The binder covers a surface where exposed hydrophobic side chains on strands and loops lie beside helices rich in charged residues. The target is pyridoxamine 5'-phosphate oxidase from Actinopolymorpha, and the binder is a 122-residue nanobody. All structures and binding effects here, however plausible, are computed rather than measured.

Target sequence: MYDALTVEVLDRSECEKYLRERLLGRVVFVDSLMLAVHPVRYAVEGNYILFRTPHGAKLRAAAQRKMLAFETDHIDPGTGHGWSVVASGYAEHVTEPYEIQRLSDMVPILWSPAEGTDLVRLFIDILQGRRYRA

Starting binder: QVQLVESGGGSVQPGESLRLSCQASGRISDFYLVAWYRQAPGKQRELVARIYKSGTTTYGDSAWGRFTISRDNTRNTVYLQMTSLNVEDTAVYYCNGVAQVPGDPLGFKEYWGRGTQVTVSS

Predicted complex (target, then binder):
Amino acid sequence: MYDALTVEVLDRSECEKYLRERLLGRVVFVDSLMLAVHPVRYAVEGNYILFRTPHGAKLRAAAQRKMLAFETDHIDPGTGHGWSVVASGYAEHVTEPYEIQRLSDMVPILWSPAEGTDLVRLFIDILQGRRYRA
Amino acid sequence: QVQLVESGGGSVQPGESLRLSCQASGRISDFYLVAWYRQAPGKQRELVARIYKSGTTTYGDSAWGRFTISRDNTRNTVYLQMTSLNVEDTAVYYCNGVAQVPGDPLGFKEYWGRGTQVTVSS
Repeated sequence: MYDALTVEVLDRSECEKYLRERLLGRVVFVDSLMLAVHPVRYAVEGNYILFRTPHGAKLRAAAQRKMLAFETDHIDPGTGHGWSVVASGYAEHVTEPYEIQRLSDMVPILWSPAEGTDLVRLFIDILQGRRYRA
Repeated sequence: QVQLVESGGGSVQPGESLRLSCQASGRISDFYLVAWYRQAPGKQRELVARIYKSGTTTYGDSAWGRFTISRDNTRNTVYLQMTSLNVEDTAVYYCNGVAQVPGDPLGFKEYWGRGTQVTVSS
């Protein structure tokens, strides 16, 4: 059943479409010379991936100076059909009050605001993806 | 437990309209977003539309400016108004609600309805 899957390399517009279809992904960054992978809830606005972080200071500090990666996917475990997308770029803390107000409902605070309340946006510099079809 | 129940599906001809309803057993306003998805036979489920608690809406490519999501908190219902239907819109349409899991900042719980069939054929 899975033995004839085709792999297609996606163009940017196809990747952008798929990015808008999910709510959960993974941010990948360097933390003390090691790679860290954090699941995050996210949204896409313009050419940015928006998320909040439950470990804000560490991830925010890493994002201010280094390129981050973000991955999301949807693969049907029964058929193997689906897609994956990886974005790379630089992230920034969203600090302007009107931007915070405008964007907050797209990535709502899901628990106490004592941690992980800061909005971070990742500018999508490089966007790569694949689609799996039979 | 929260239940989502879709209604309004049916068989129509190309060019016609339908309005789908999603009613919650709890308060629909307690979800931070409610969405419509659809799945045609042999295809992956795809996003049609989302409405956030604030009222902000986003649409998947399949909507093509033909569909409108809206919410009526007094009727505890989210609607999908579909116009200019074509045969490619034939699918089961699912209501999806996403709510916070207390105490877990990455935690969410998704609630899914059983779906309502929309069939567009001549």

Numbering is sequential along each chain, not an antibody scheme, and residues belong to the binder unless marked as the target's. Each mutant is built from and compared with the template, the best design so far.

When you put L33F into the binder, predicted affinity falls. In CDR1, L33 rests against target L23, whereas the phenylalanine mutant cannot be placed reliably on the target, leaving no contacts to explain the drop. The starting design remains the template.

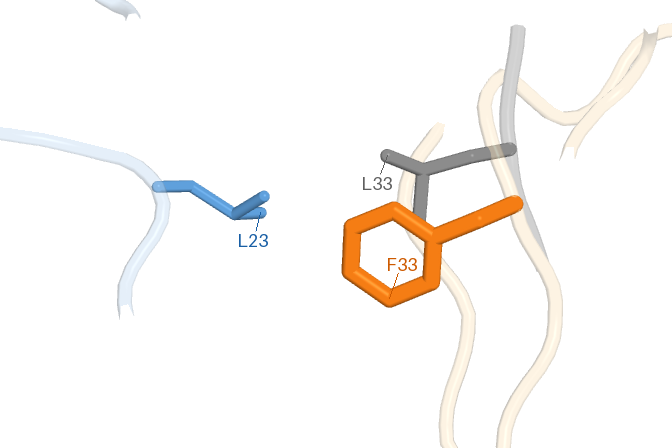
L33F beside target L23, with the old side chain gray, the new one orange and target residues blue. These views use one predicted model apiece and draw its polar contacts as dashes; the description keeps to bonds found in a majority of the models.

The Q100R, P105S, G107P mutant shows about the same predicted binding. Within CDR3, residue 100 moves from target L110 to target W111, which residue 105 lets go, while residue 107 still only grazes target L110. L106 leaves target P39, and framework Y37 gains a hydrogen bond to the backbone of target E21. These exchanges may cancel out, and none of the substitutions is kept.

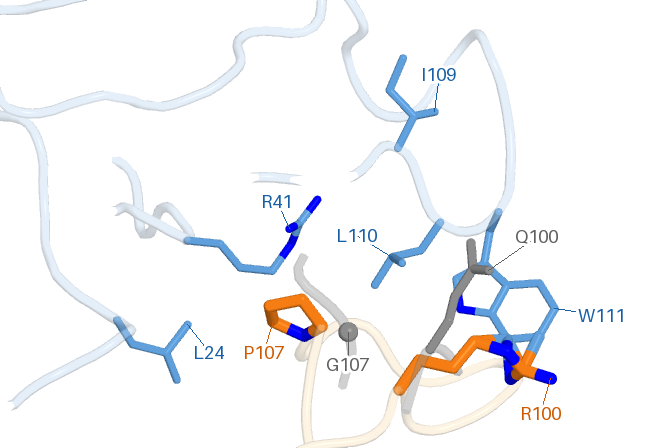
Q100R and G107P near target R41, L110 and W111.

Together, L33F, R50D and Y52L leave the binder's modelled hold looser than the template's. In CDR2, R50 had hydrogen-bonded to the backbone of target R20, and Y52 had lain against target D105 and M106. No dependable binding geometry emerges for the mutant, so the loss cannot be divided among the substitutions, and all are dropped.

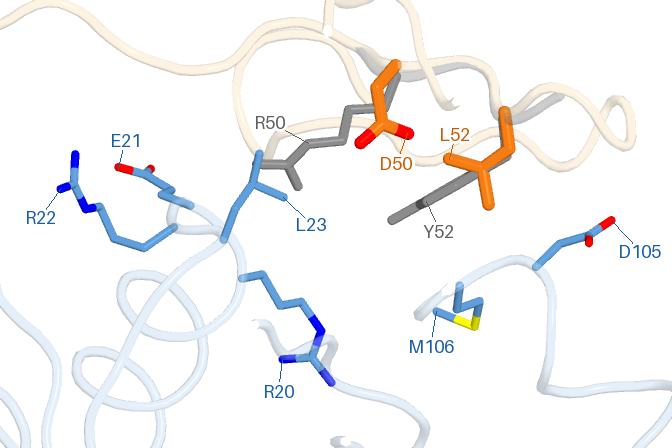
R50D and Y52L laid onto the earlier pose, near target R20, E21, D105 and M106.

When you put L33W, Q100W and L106D into the binder, computed affinity falls. The original residues touch target L23, L110 and the P39–V40 stretch, respectively. Aspartate may be a poor match for that nonpolar stretch, but the mutant's placement is uncertain and no substitution is isolated. The template stands.

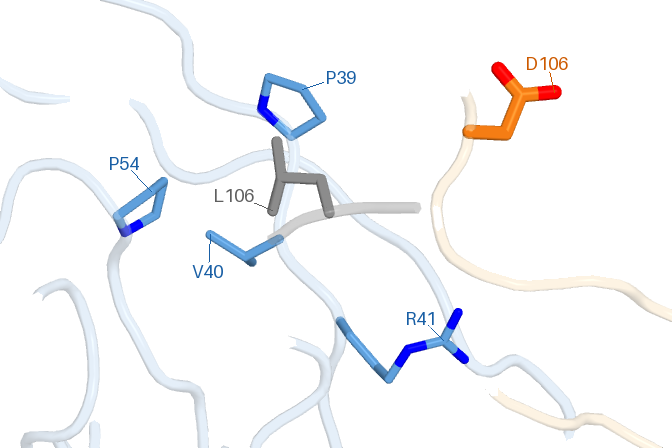
L106D laid onto the earlier pose, near target P39, V40 and R41.

The L33Y mutant shows essentially unchanged binding in the prediction and is not kept. Tyrosine stays against target L23 while the binder shifts: Y37 and Q44 hydrogen-bond to the backbone of target R20 and E14, respectively, and L106 leaves target P39. A ring can apparently fit here, with some repositioning.

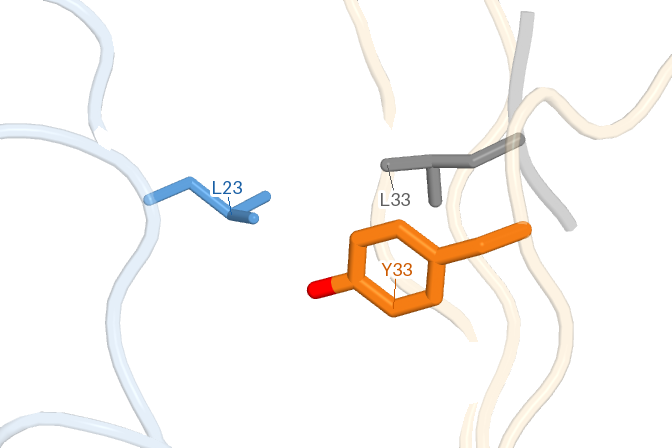
L33Y beside target L23.

G103S leaves the predicted hold on the target tighter, and this mutant becomes the template. Neither glycine nor serine at this CDR3 position touches the target consistently, and P105 loses its contact with target W111, so the contacts do not explain the gain. Serine might restrain a flexible loop.

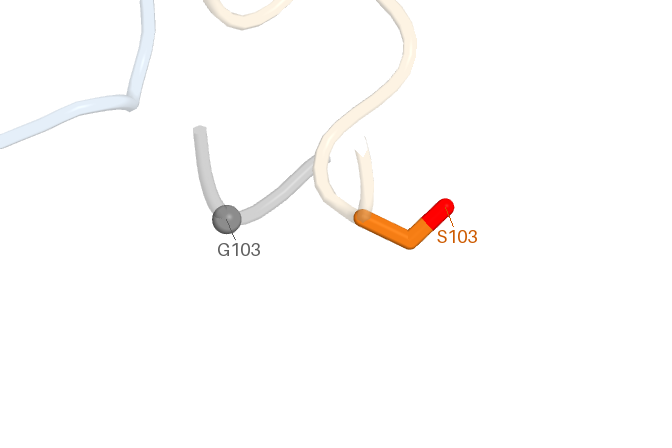
G103S with the old binder laid onto the new pose and no target residue close enough to draw.

When you put S54K into the binder, predicted affinity rises sharply, and the substitution is carried forward. Serine hydrogen-bonded to target D105 through its side chain, whereas lysine does so through its backbone, still lying against that residue. G55 and T56 add their own backbone hydrogen bonds to target D105, and T56 meets target M106. No salt bridge from the lysine appears, so the benefit probably comes from CDR2 cupping the aspartate with its main chain.

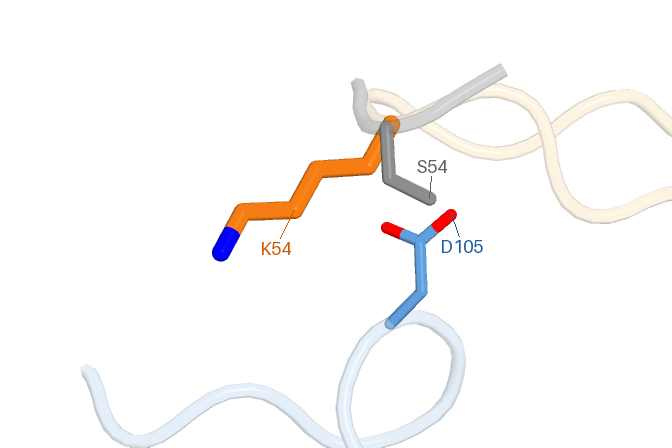
S54K beside target D105.

The L106R mutant shows little change in computed binding. Leucine spans target L24, P39 and V40 in this template, and arginine retains only the first. Y32 also loses a hydrogen bond to target R41, but new ones from Y37 to target E21 and from K53 to target D105 may compensate. Leucine stays.

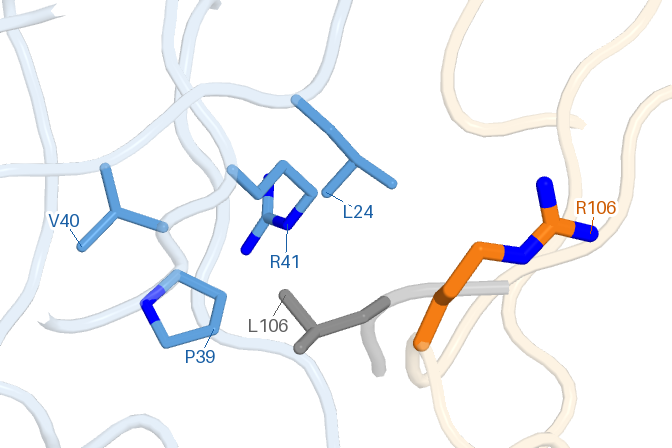
L106R among target L24, P39, V40 and R41.

Y52H leaves the modelled grip looser than the template's and is discarded. Histidine keeps tyrosine's contacts with target D105 and M106 and even hydrogen-bonds to the backbone of the former. However, hydrogen bonds from R50 to target E21 and from P105 to target R41 disappear. The larger tyrosine ring may seat the whole binder better.

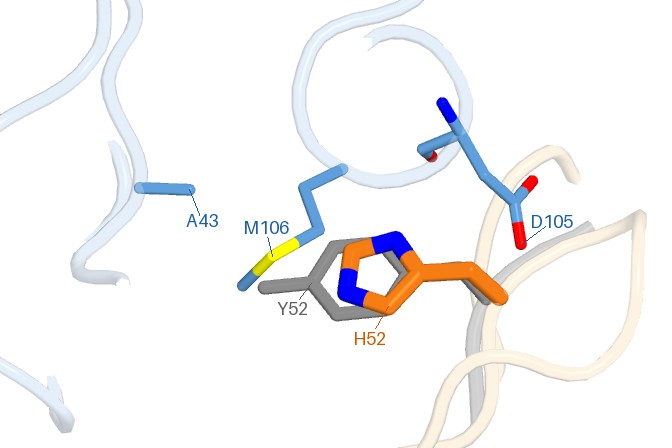
Y52H near target A43, D105 and M106.

When you put L33D into the binder, expected affinity falls. Aspartate gives up target L23 for a salt bridge with target R41, the binder shifts, and Y32 loses its hydrogen bond to that arginine. The charge pair seemingly fails to repay the lost hydrophobic contact and the rearrangement, and the template is unchanged.

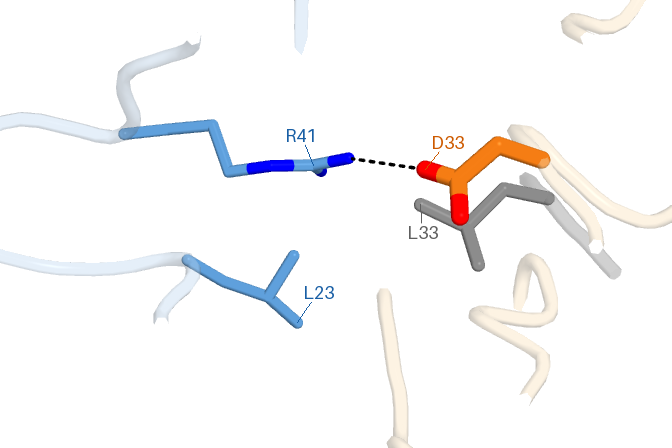
L33D with target L23 and R41.

The Y32P, Y59L, L106I mutant shows far poorer predicted binding and is set aside. Y32 had hydrogen-bonded to target R41 and covered target P108 and L110, while proline merely brushes target P108. Isoleucine keeps target P39 but loses target L24 and V40. Y59 in CDR2 had only a glancing contact with target R20 to lose. Thinner packing in CDR1 and CDR3 is a likely cause, though the effects cannot be separated.

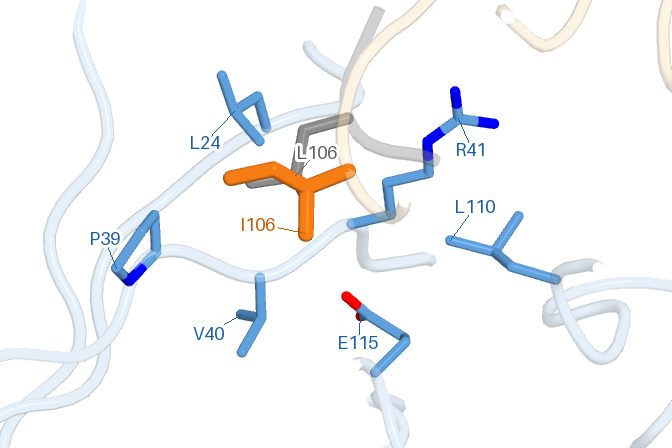
L106I near target L24, P39, V40 and R41.

Combined, L33F, Q100D and L106F leave the predicted hold tighter, and all enter the template. F33 stays on target L23. D100 keeps glutamine's contact with target L110 and adds a salt bridge to target R41. F106 covers target L24, P39 and V40 as leucine did, and also reaches target R41 and W111. Charge pairing and broader packing plausibly help, but no single substitution can take the credit. L33F alone fared worse in the starting design, so its effect either depends on context or is outweighed here.

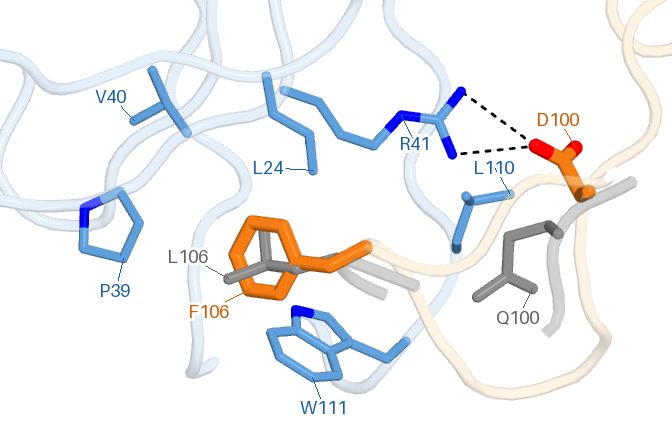
L106F and Q100D among target L24, P39, V40, R41, L110 and W111.

When you put Y32H, R50T and D100P into the binder, computed affinity drops. Histidine preserves the contacts with target M106 and P108 but not target R41, threonine loses the hydrogen bond to the backbone of target R20, and proline removes the salt bridge to target R41. Any of these losses could matter, and the template stays.

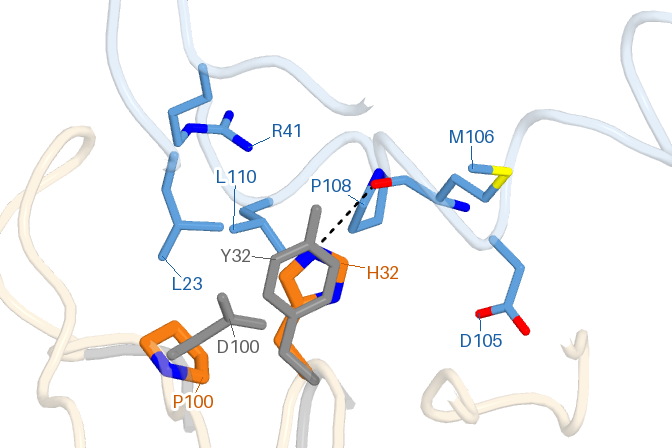
Y32H and D100P near target R41, M106, P108 and L110.

The K54H, G55R, P105D mutant shows poorer modelled binding and is not kept. Residues 54 and 55 retain their backbone hydrogen bonds to target D105. The visible change is in CDR3, where the binder's P105 had rested on target W111 and aspartate scarcely reaches it. Proline probably suits the indole ring better, though the CDR2 substitutions may also carry a cost.

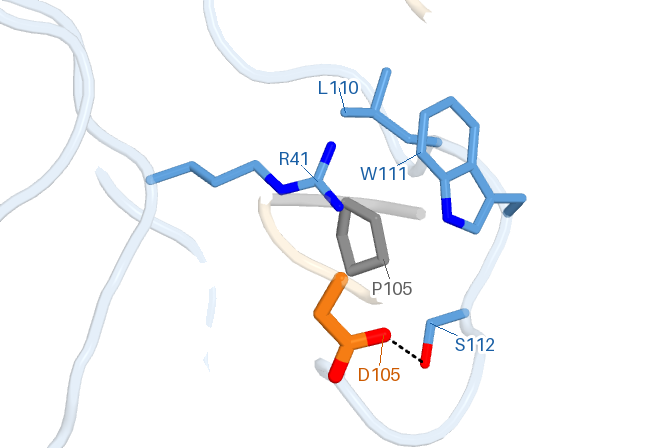
P105D near target R41, L110, W111 and S112.

F106Y leaves the predicted hold about as it was. Tyrosine still covers target L24, P39 and V40 and gains a hydrogen bond to the backbone of target P39, but no longer packs against target R41 or W111. The trade looks even, and phenylalanine stays.

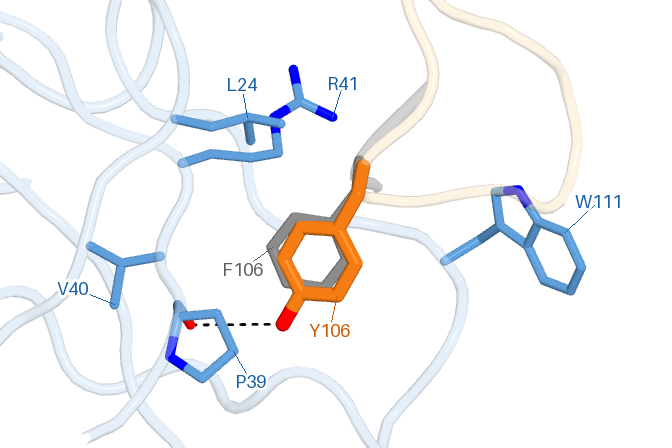
F106Y among target L24, P39, V40, R41 and W111.

When you put Y32H, K54S and F106L into the binder, predicted affinity falls. Histidine hydrogen-bonds to target R41 instead of the backbone of target M106, and leucine only skims target L24 and W111. Serine restores its side-chain bond to target D105, but the backbone bonds from residues 53–56 vanish. This fits the earlier reading of S54K, although the other substitutions may share the blame. None is kept.

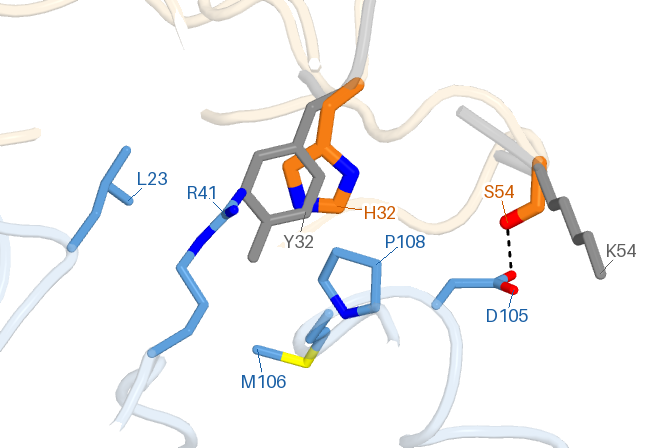
Y32H and K54S near target R41, D105, M106 and P108.

The best design overall carries L33F, S54K, Q100D, G103S and L106F. It is predicted to bind far better than the starting binder, with a confidently modelled interface.

Final binder: QVQLVESGGGSVQPGESLRLSCQASGRISDFYFVAWYRQAPGKQRELVARIYKKGTTTYGDSAWGRFTISRDNTRNTVYLQMTSLNVEDTAVYYCNGVADVPSDPFGFKEYWGRGTQVTVSS

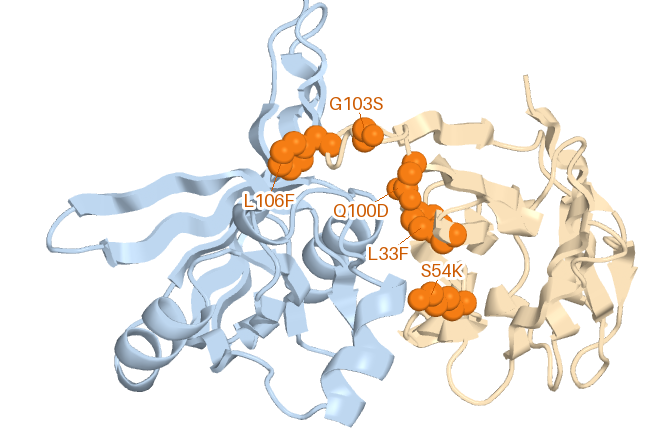
The final complex, with the target pale blue, the binder pale orange and side chains that differ from the start as orange spheres.

Against this target, the predictions favor a CDR2 whose backbone at 53–56 gathers around target D105, with lysine rather than serine at 54 and tyrosine at 52 against target M106. In CDR1 they favor tyrosine at 32, over target M106 and P108, and a hydrophobic residue at 33 on target L23, although a ring there brings no gain alone. In CDR3 they favor serine at 103 and a combination of aspartate at 100 facing target R41, proline at 105 on target W111, and phenylalanine or tyrosine at 106 across target L24, P39 and V40. R50, V98, F108 and framework contacts along target E14–E21 complete the interface.

The predictions argue against aspartate at 33, histidine at 52, and combinations that remove Y32 or R50. They also discourage chasing a new hydrogen bond or salt bridge at the expense of contacts already in place.